# Designing a minibinder for a Flavobacteriaceae RNA-binding protein

The target is an RNA-binding protein from a Flavobacteriaceae bacterium.

Target sequence: MSKRKFDIQKLSEVITEFSNQKQINPGLYNVRISEIWKNTMGKNILAYTEKVSLKKDKLYVKIKSSALKEELRFGESKITKLLNENIGSNSIKQIVFY

Starting binder sequence: DRIAREIVDLYLDIAKRLVKRAKRRSRRKGGSPDEDDRIDALDKRVDDLEKRFEKGKGPRIIRSIATAVSDAISRLTAILS

Modelled complex:
Amino acid sequence: MSKRKFDIQKLSEVITEFSNQKQINPGLYNVRISEIWKNTMGKNILAYTEKVSLKKDKLYVKIKSSALKEELRFGESKITKLLNENIGSNSIKQIVFY
Amino acid sequence: DRIAREIVDLYLDIAKRLVKRAKRRSRRKGGSPDEDDRIDALDKRVDDLEKRFEKGKGPRIIRSIATAVSDAISRLTAILS
């Protein structure tokens, strides 16, 4: 099975439509961003994640553990890159852990 | 693939920092022998996982390593809670 024959243009169009849908239906966009957080960071980090919300170009992530929150802050740049790669665009410029 | 390996790199960085944090807290507070044994076991596990990552090939092995490091993160976070 070859994922490389996957139509990248079609994936980009789907992601663009999802971004446009954000302006019309913000609740659905936040559900999608939460799924991307889960798929990128995994179930164990998700268990400490209370809330994920994208506002403009900032992703707000509430983490229930002070220790984990501080270590995630050190990795903010790498996490942002990974999330954007899974989104398929540079929608996130910064992550705010609170 | 490249994304999966970058996720493991991120997880290892987090896990190693949490081990250091857990050891510092234990030294300051005089942690119990059972807690220190758990921290030392997790430290060894993370180190072994890092070595496996350096040798590992293929998506199934990389995903298995990611899962194991993520579990170590969860256990270290619980100790520090």

Every structure and outcome here is a computer prediction, with no laboratory measurement behind it.

## The binder's first and third helices

What does p.Leu80Val do near the end of the binder's third helix?

Result: Predicted binding is essentially unchanged, so the starting design remains the incumbent, the best design so far. Valine, though shorter, still rests against the target's Ala67. The binder's Ser81 gains a hydrogen bond to the target's Ser65, while its Ser74 loses a backbone hydrogen bond to the target's Tyr48.

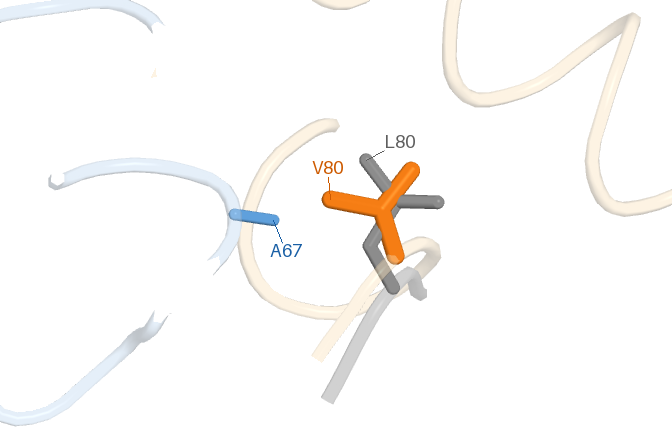
The p.Leu80Val site beside the target's Ala67, with the old side chain gray, the new one orange and target residues blue. Here and below, any dashes link polar atoms that lie close in one sampled model; a bond that most other predictions lack is treated as absent in the text.

Can isoleucine stand in for leucine in the first helix, as p.Leu18Ile?

Result: The variant is predicted to bind more weakly and is set aside. Leucine lies against the target's Ala67 and Glu71, whereas isoleucine reaches only Glu71. The binder's Ser70 also loses its backbone hydrogen bond to the target's Asn44. With equal size and hydrophobicity, the likely difference is where the side chain branches.

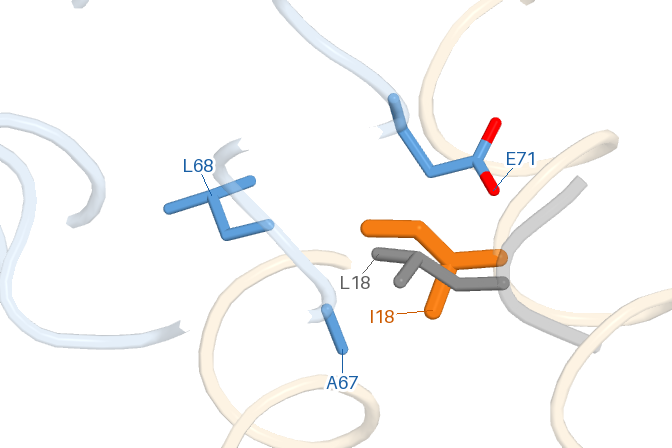
The p.Leu18Ile site with the target's Ala67, Leu68 and Glu71.

What follows from trimming one carbon in the same helix, with p.Ile7Val?

Result: This mutation is predicted to improve binding, and the variant becomes the incumbent. Both side chains meet the target's Leu82, so the contacts do not explain the gain. Valine may simply fit the available space more comfortably.

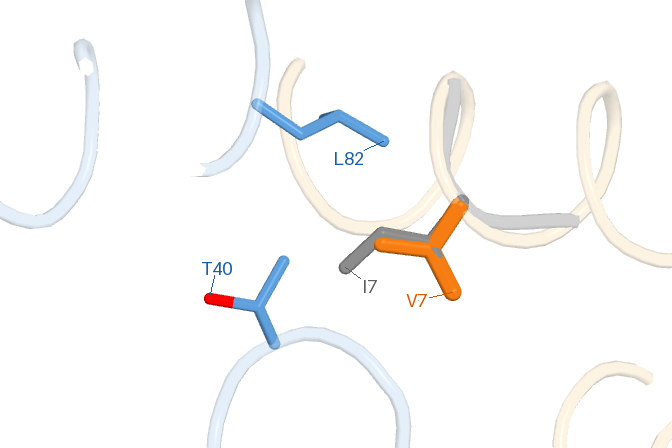
The p.Ile7Val site with the target's Thr40 and Leu82.

How does a charge reversal in the third helix, p.Asp71Lys, fare?

Result: Expected affinity stays about the same, and the incumbent stands. Aspartate and lysine alike only graze the target's Asn44, which suggests that charge matters little here. The binder's Ser70 loses its backbone hydrogen bond to Asn44, so that loss need not be costly by itself.

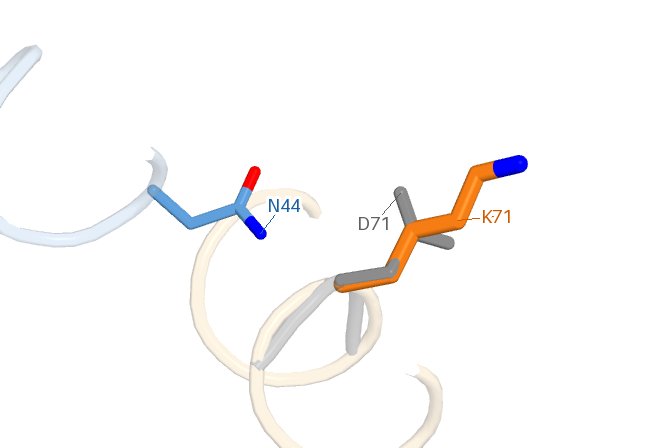
The p.Asp71Lys site beside the target's Asn44.

What happens when p.Ile3His places a polar ring near the binder's N terminus?

Result: The mutation is expected to enhance affinity, and the incumbent now carries p.Ile3His + p.Ile7Val. Isoleucine only brushes the target's Leu82, Glu85 and Asn86. Histidine settles against Leu82 and hydrogen bonds to the other two. A ring with polar nitrogens plausibly suits this patch, where hydrophobic and polar groups adjoin.

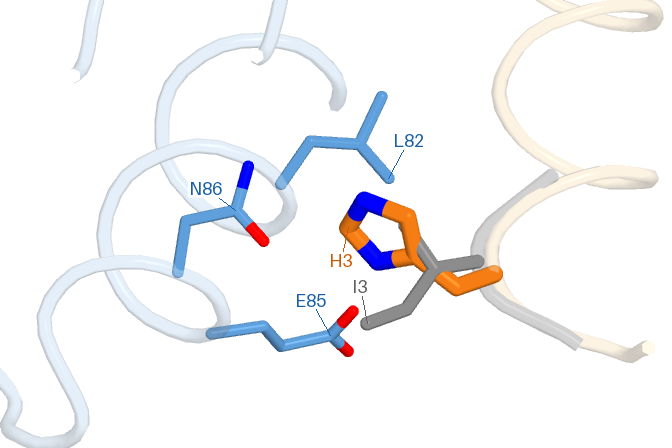
The p.Ile3His site with the target's Leu82, Glu85 and Asn86.

## The third helix and C terminus

What does an acidic residue at the binder's C terminus, p.Ser81Asp, bring?

Result: It is predicted to impair binding and is dropped. Serine makes only marginal contact with the target's Ser65, while aspartate forms a hydrogen bond to it, so the contacts do not account for the loss. Stripping water from a charged group may cost more than the bond returns.

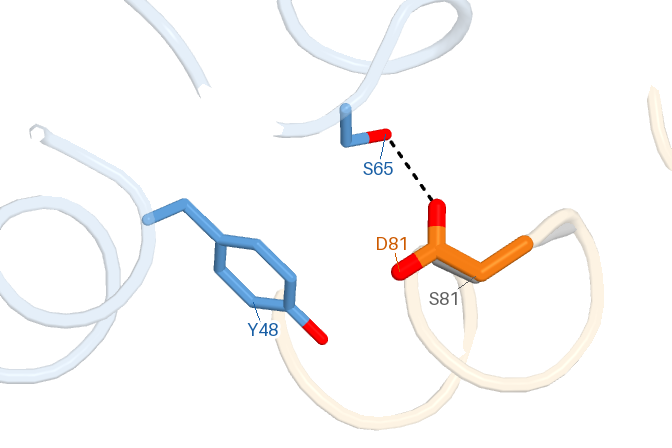
The p.Ser81Asp site with the target's Tyr48 and Ser65.

What is the effect of removing a hydroxyl from the third helix with p.Ser70Ala?

Result: Weaker binding is predicted, so serine stays. It nestles against the target's Asn44 and hydrogen bonds to it through both side chain and backbone. Alanine keeps the touch but neither bond, suggesting that the hydroxyl helps hold the asparagine's amide.

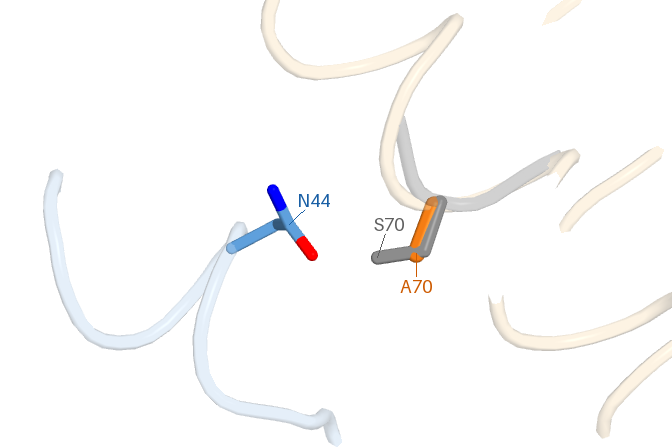
The p.Ser70Ala site beside the target's Asn44.

One turn along, how does p.Ser74Asn compare?

Result: This variant is expected to reduce affinity sharply and is rejected. Asparagine still meets the target's Asn44, but serine's backbone hydrogen bond to the target's Tyr48 disappears, and the binder's Ser70 no longer sits snugly against Asn44. The Tyr48 bond also vanishes in p.Leu80Val without a penalty, so crowding by the larger side chain is the likelier cause.

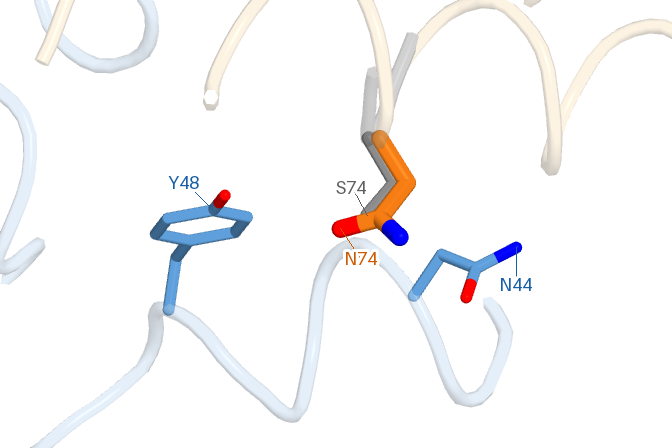
The p.Ser74Asn site with the target's Asn44 and Tyr48.

What does an aromatic ring do farther along this helix, in p.Thr77Phe?

Result: The mutation is predicted to impair binding severely, and threonine is retained. Threonine tucks against the target's Tyr48 and Leu68. With phenylalanine, no reliable bound arrangement emerges, so there are no new contacts to inspect. The ring is probably too large for the space.

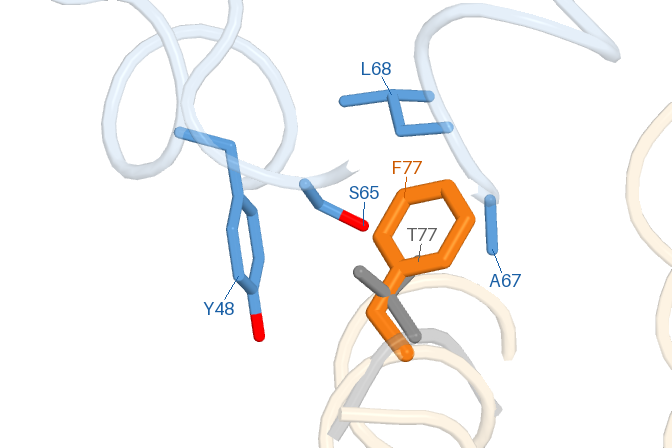
The p.Thr77Phe site with the target's Tyr48, Ser65, Ala67 and Leu68.

## Facing the target's hydrophobic residues

How does the binder's first helix respond to the positive charge of p.Leu10Arg?

Result: Far weaker binding is predicted, and the incumbent holds. Leucine sits among the target's Met41, Lys78, Ile79 and Leu82, whereas the arginine variant cannot be placed on the target with confidence. Burying a charge in this largely hydrophobic pocket, beside a lysine, is probably very unfavorable.

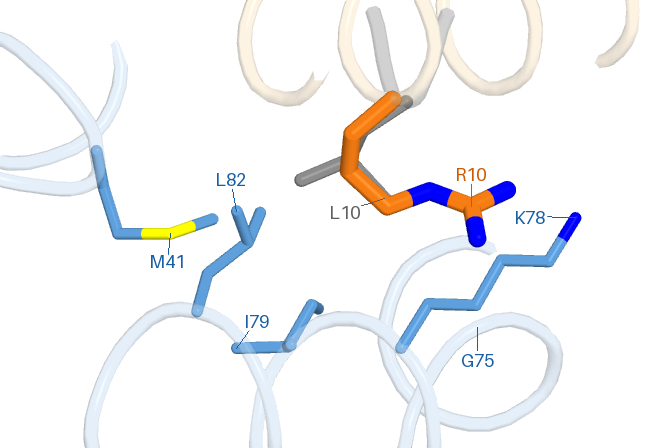
The p.Leu10Arg site with the target's Met41, Gly75, Lys78, Ile79 and Leu82.

What about a longer, more flexible side chain in the third helix, p.Ile73Met?

Result: The variant is expected to reduce affinity and is not kept. Isoleucine lightly touches the target's Ile45 and Leu68, while methionine presses against Ile45 alone. Closer contact does not explain a loss, though restraining a flexible chain may carry a cost.

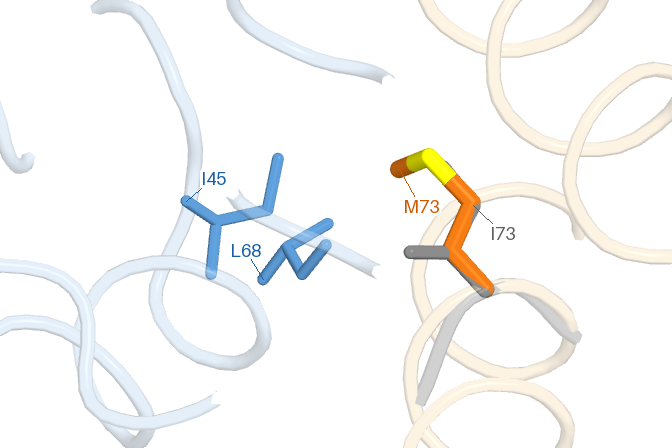
The p.Ile73Met site with the target's Ile45 and Leu68.

## Around the target's Asn44, Glu71 and Tyr48

What happens if binder position 70 carries its hydroxyl on a ring, as p.Ser70Tyr?

Result: This variant is predicted to bind much more weakly and is discarded. Serine's close, hydrogen-bonded fit with the target's Asn44 gives way to a complex too uncertain to interpret. Taken with the milder loss for alanine, this suggests that the position needs both small size and a well-placed hydroxyl.

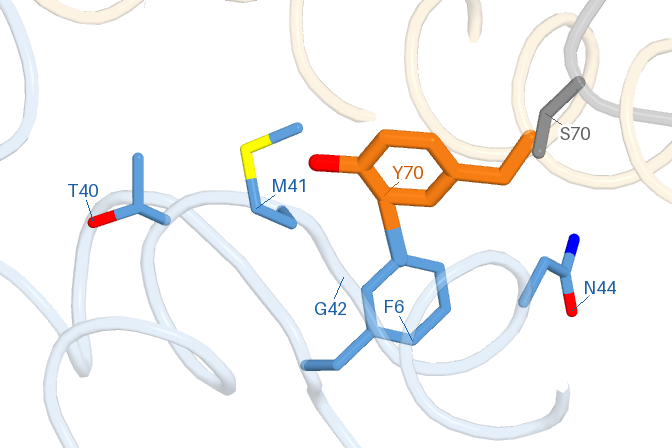
The p.Ser70Tyr site with the target's Phe6, Thr40, Met41, Gly42 and Asn44.

How does a neutral amide in the first helix, p.Arg17Gln, perform?

Result: A large drop in affinity is expected, so arginine remains. It lies along the target's Glu71 and Phe74 and forms a salt bridge with Glu71. Glutamine retains only the contact with Glu71, without the bridge. Charge and reach are lost together, so either or both could be responsible.

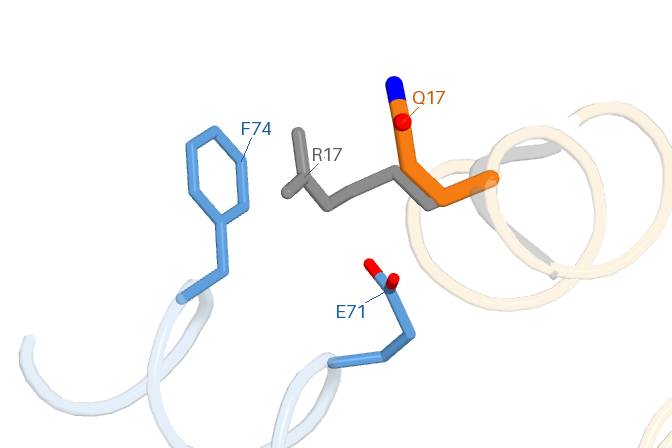
The p.Arg17Gln site with the target's Glu71 and Phe74.

What comes of adding hydrophobic bulk to the third helix through p.Ala78Ile?

Result: The mutation is predicted to impair binding and is not carried forward. Both residues merely skim the target's Tyr48, leaving the loss unexplained by contacts. Isoleucine favors helices less than alanine does, which may contribute.

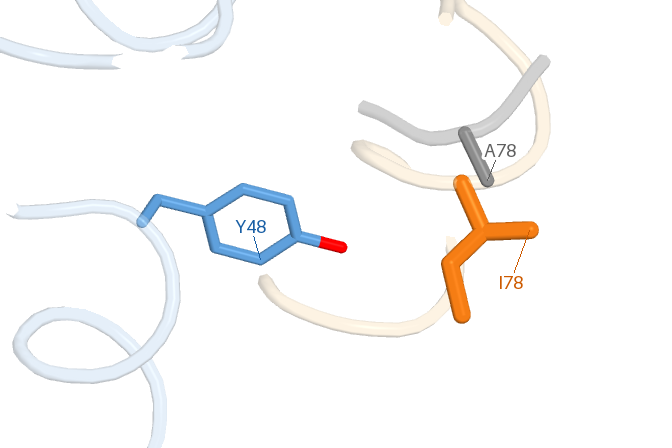
The p.Ala78Ile site beside the target's Tyr48.

## The first helix, from the target's Leu82 to Phe74

What does a large aromatic residue do at binder position 7, in p.Val7Trp?

Result: Binding is predicted to weaken greatly, and valine stays. Tryptophan leaves the target's Leu82 to lie against its Thr40 and hydrogen bond to that residue's backbone. The binder's Asp9 gains a salt bridge with the target's Lys78. However, the binder's His3 and Leu10 lose their packing on the target's Leu82 and Met41, respectively. Bulk seems to disturb the neighbors, consistent with valine also outperforming isoleucine.

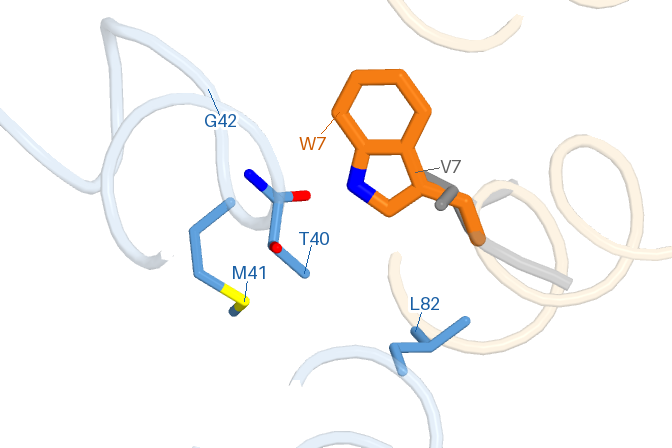
The p.Val7Trp site with the target's Thr40, Met41, Gly42 and Leu82.

How does a short hydrophobic side chain serve at binder position 17, as p.Arg17Val?

Result: It is expected to reduce affinity markedly, and the incumbent is unchanged. No trustworthy complex is predicted. Valine cannot form arginine's salt bridge with the target's Glu71 and is probably too short to reach Phe74. Like glutamine, it points to a need for length, positive charge or both.

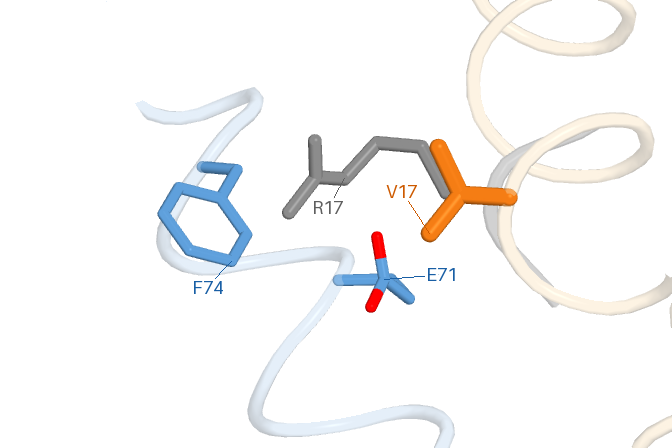
The p.Arg17Val site with the target's Glu71 and Phe74.

## What this target wants from a binder

The best design overall is p.Ile3His + p.Ile7Val. Its interface is modelled with confidence, and it is predicted to bind more tightly than the starting design.

Final binder sequence: DRHAREVVDLYLDIAKRLVKRAKRRSRRKGGSPDEDDRIDALDKRVDDLEKRFEKGKGPRIIRSIATAVSDAISRLTAILS

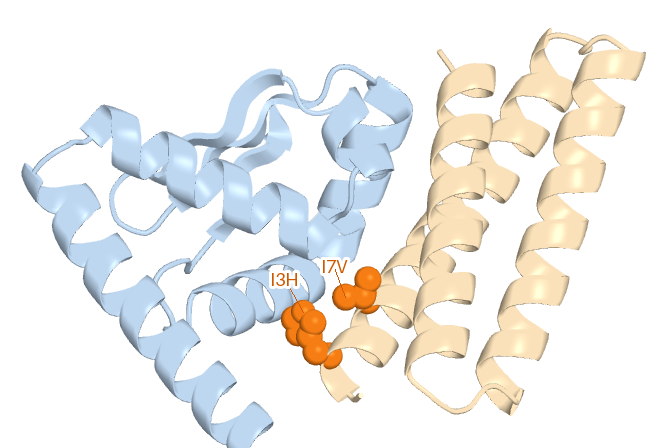
The whole final complex, with the target pale blue, the binder pale orange and the side chains from p.Ile3His + p.Ile7Val as orange spheres.

On the binder's first helix, the predictions favor hydrophobic Leu10 in the pocket lined by the target's Met41, Ile79 and Leu82. Beside it, they prefer compact Val7 and a histidine at position 3 that can hydrogen bond to the target's Glu85 and Asn86. Farther along, they favor long, positive Arg17 against the target's Glu71 and Phe74, and leucine over isoleucine at position 18.

Untested binder residues also make modelled contacts. Tyr11 hydrogen bonds to the backbone of the target's Met41, while Arg2, Glu6, Asp13 and Arg21 form salt bridges with the target's Glu85, Lys81, Lys78 and Glu71, respectively.

On the third helix, the predictions favor small, hydroxyl-bearing Ser70, Ser74 and Thr77 against the target's Asn44, Tyr48 and Leu68, along with the original Ile73, Ala78 and Ser81. Binder positions 71 and 80 tolerate the substitutions tried.

The predictions argue most strongly against extra bulk at binder positions 7, 70, 74 and 77, a positive charge at 10, and a shorter, neutral residue at 17. They also show that a new hydrogen bond or closer contact can accompany weaker predicted binding, so each should be weighed against the fit of the whole interface.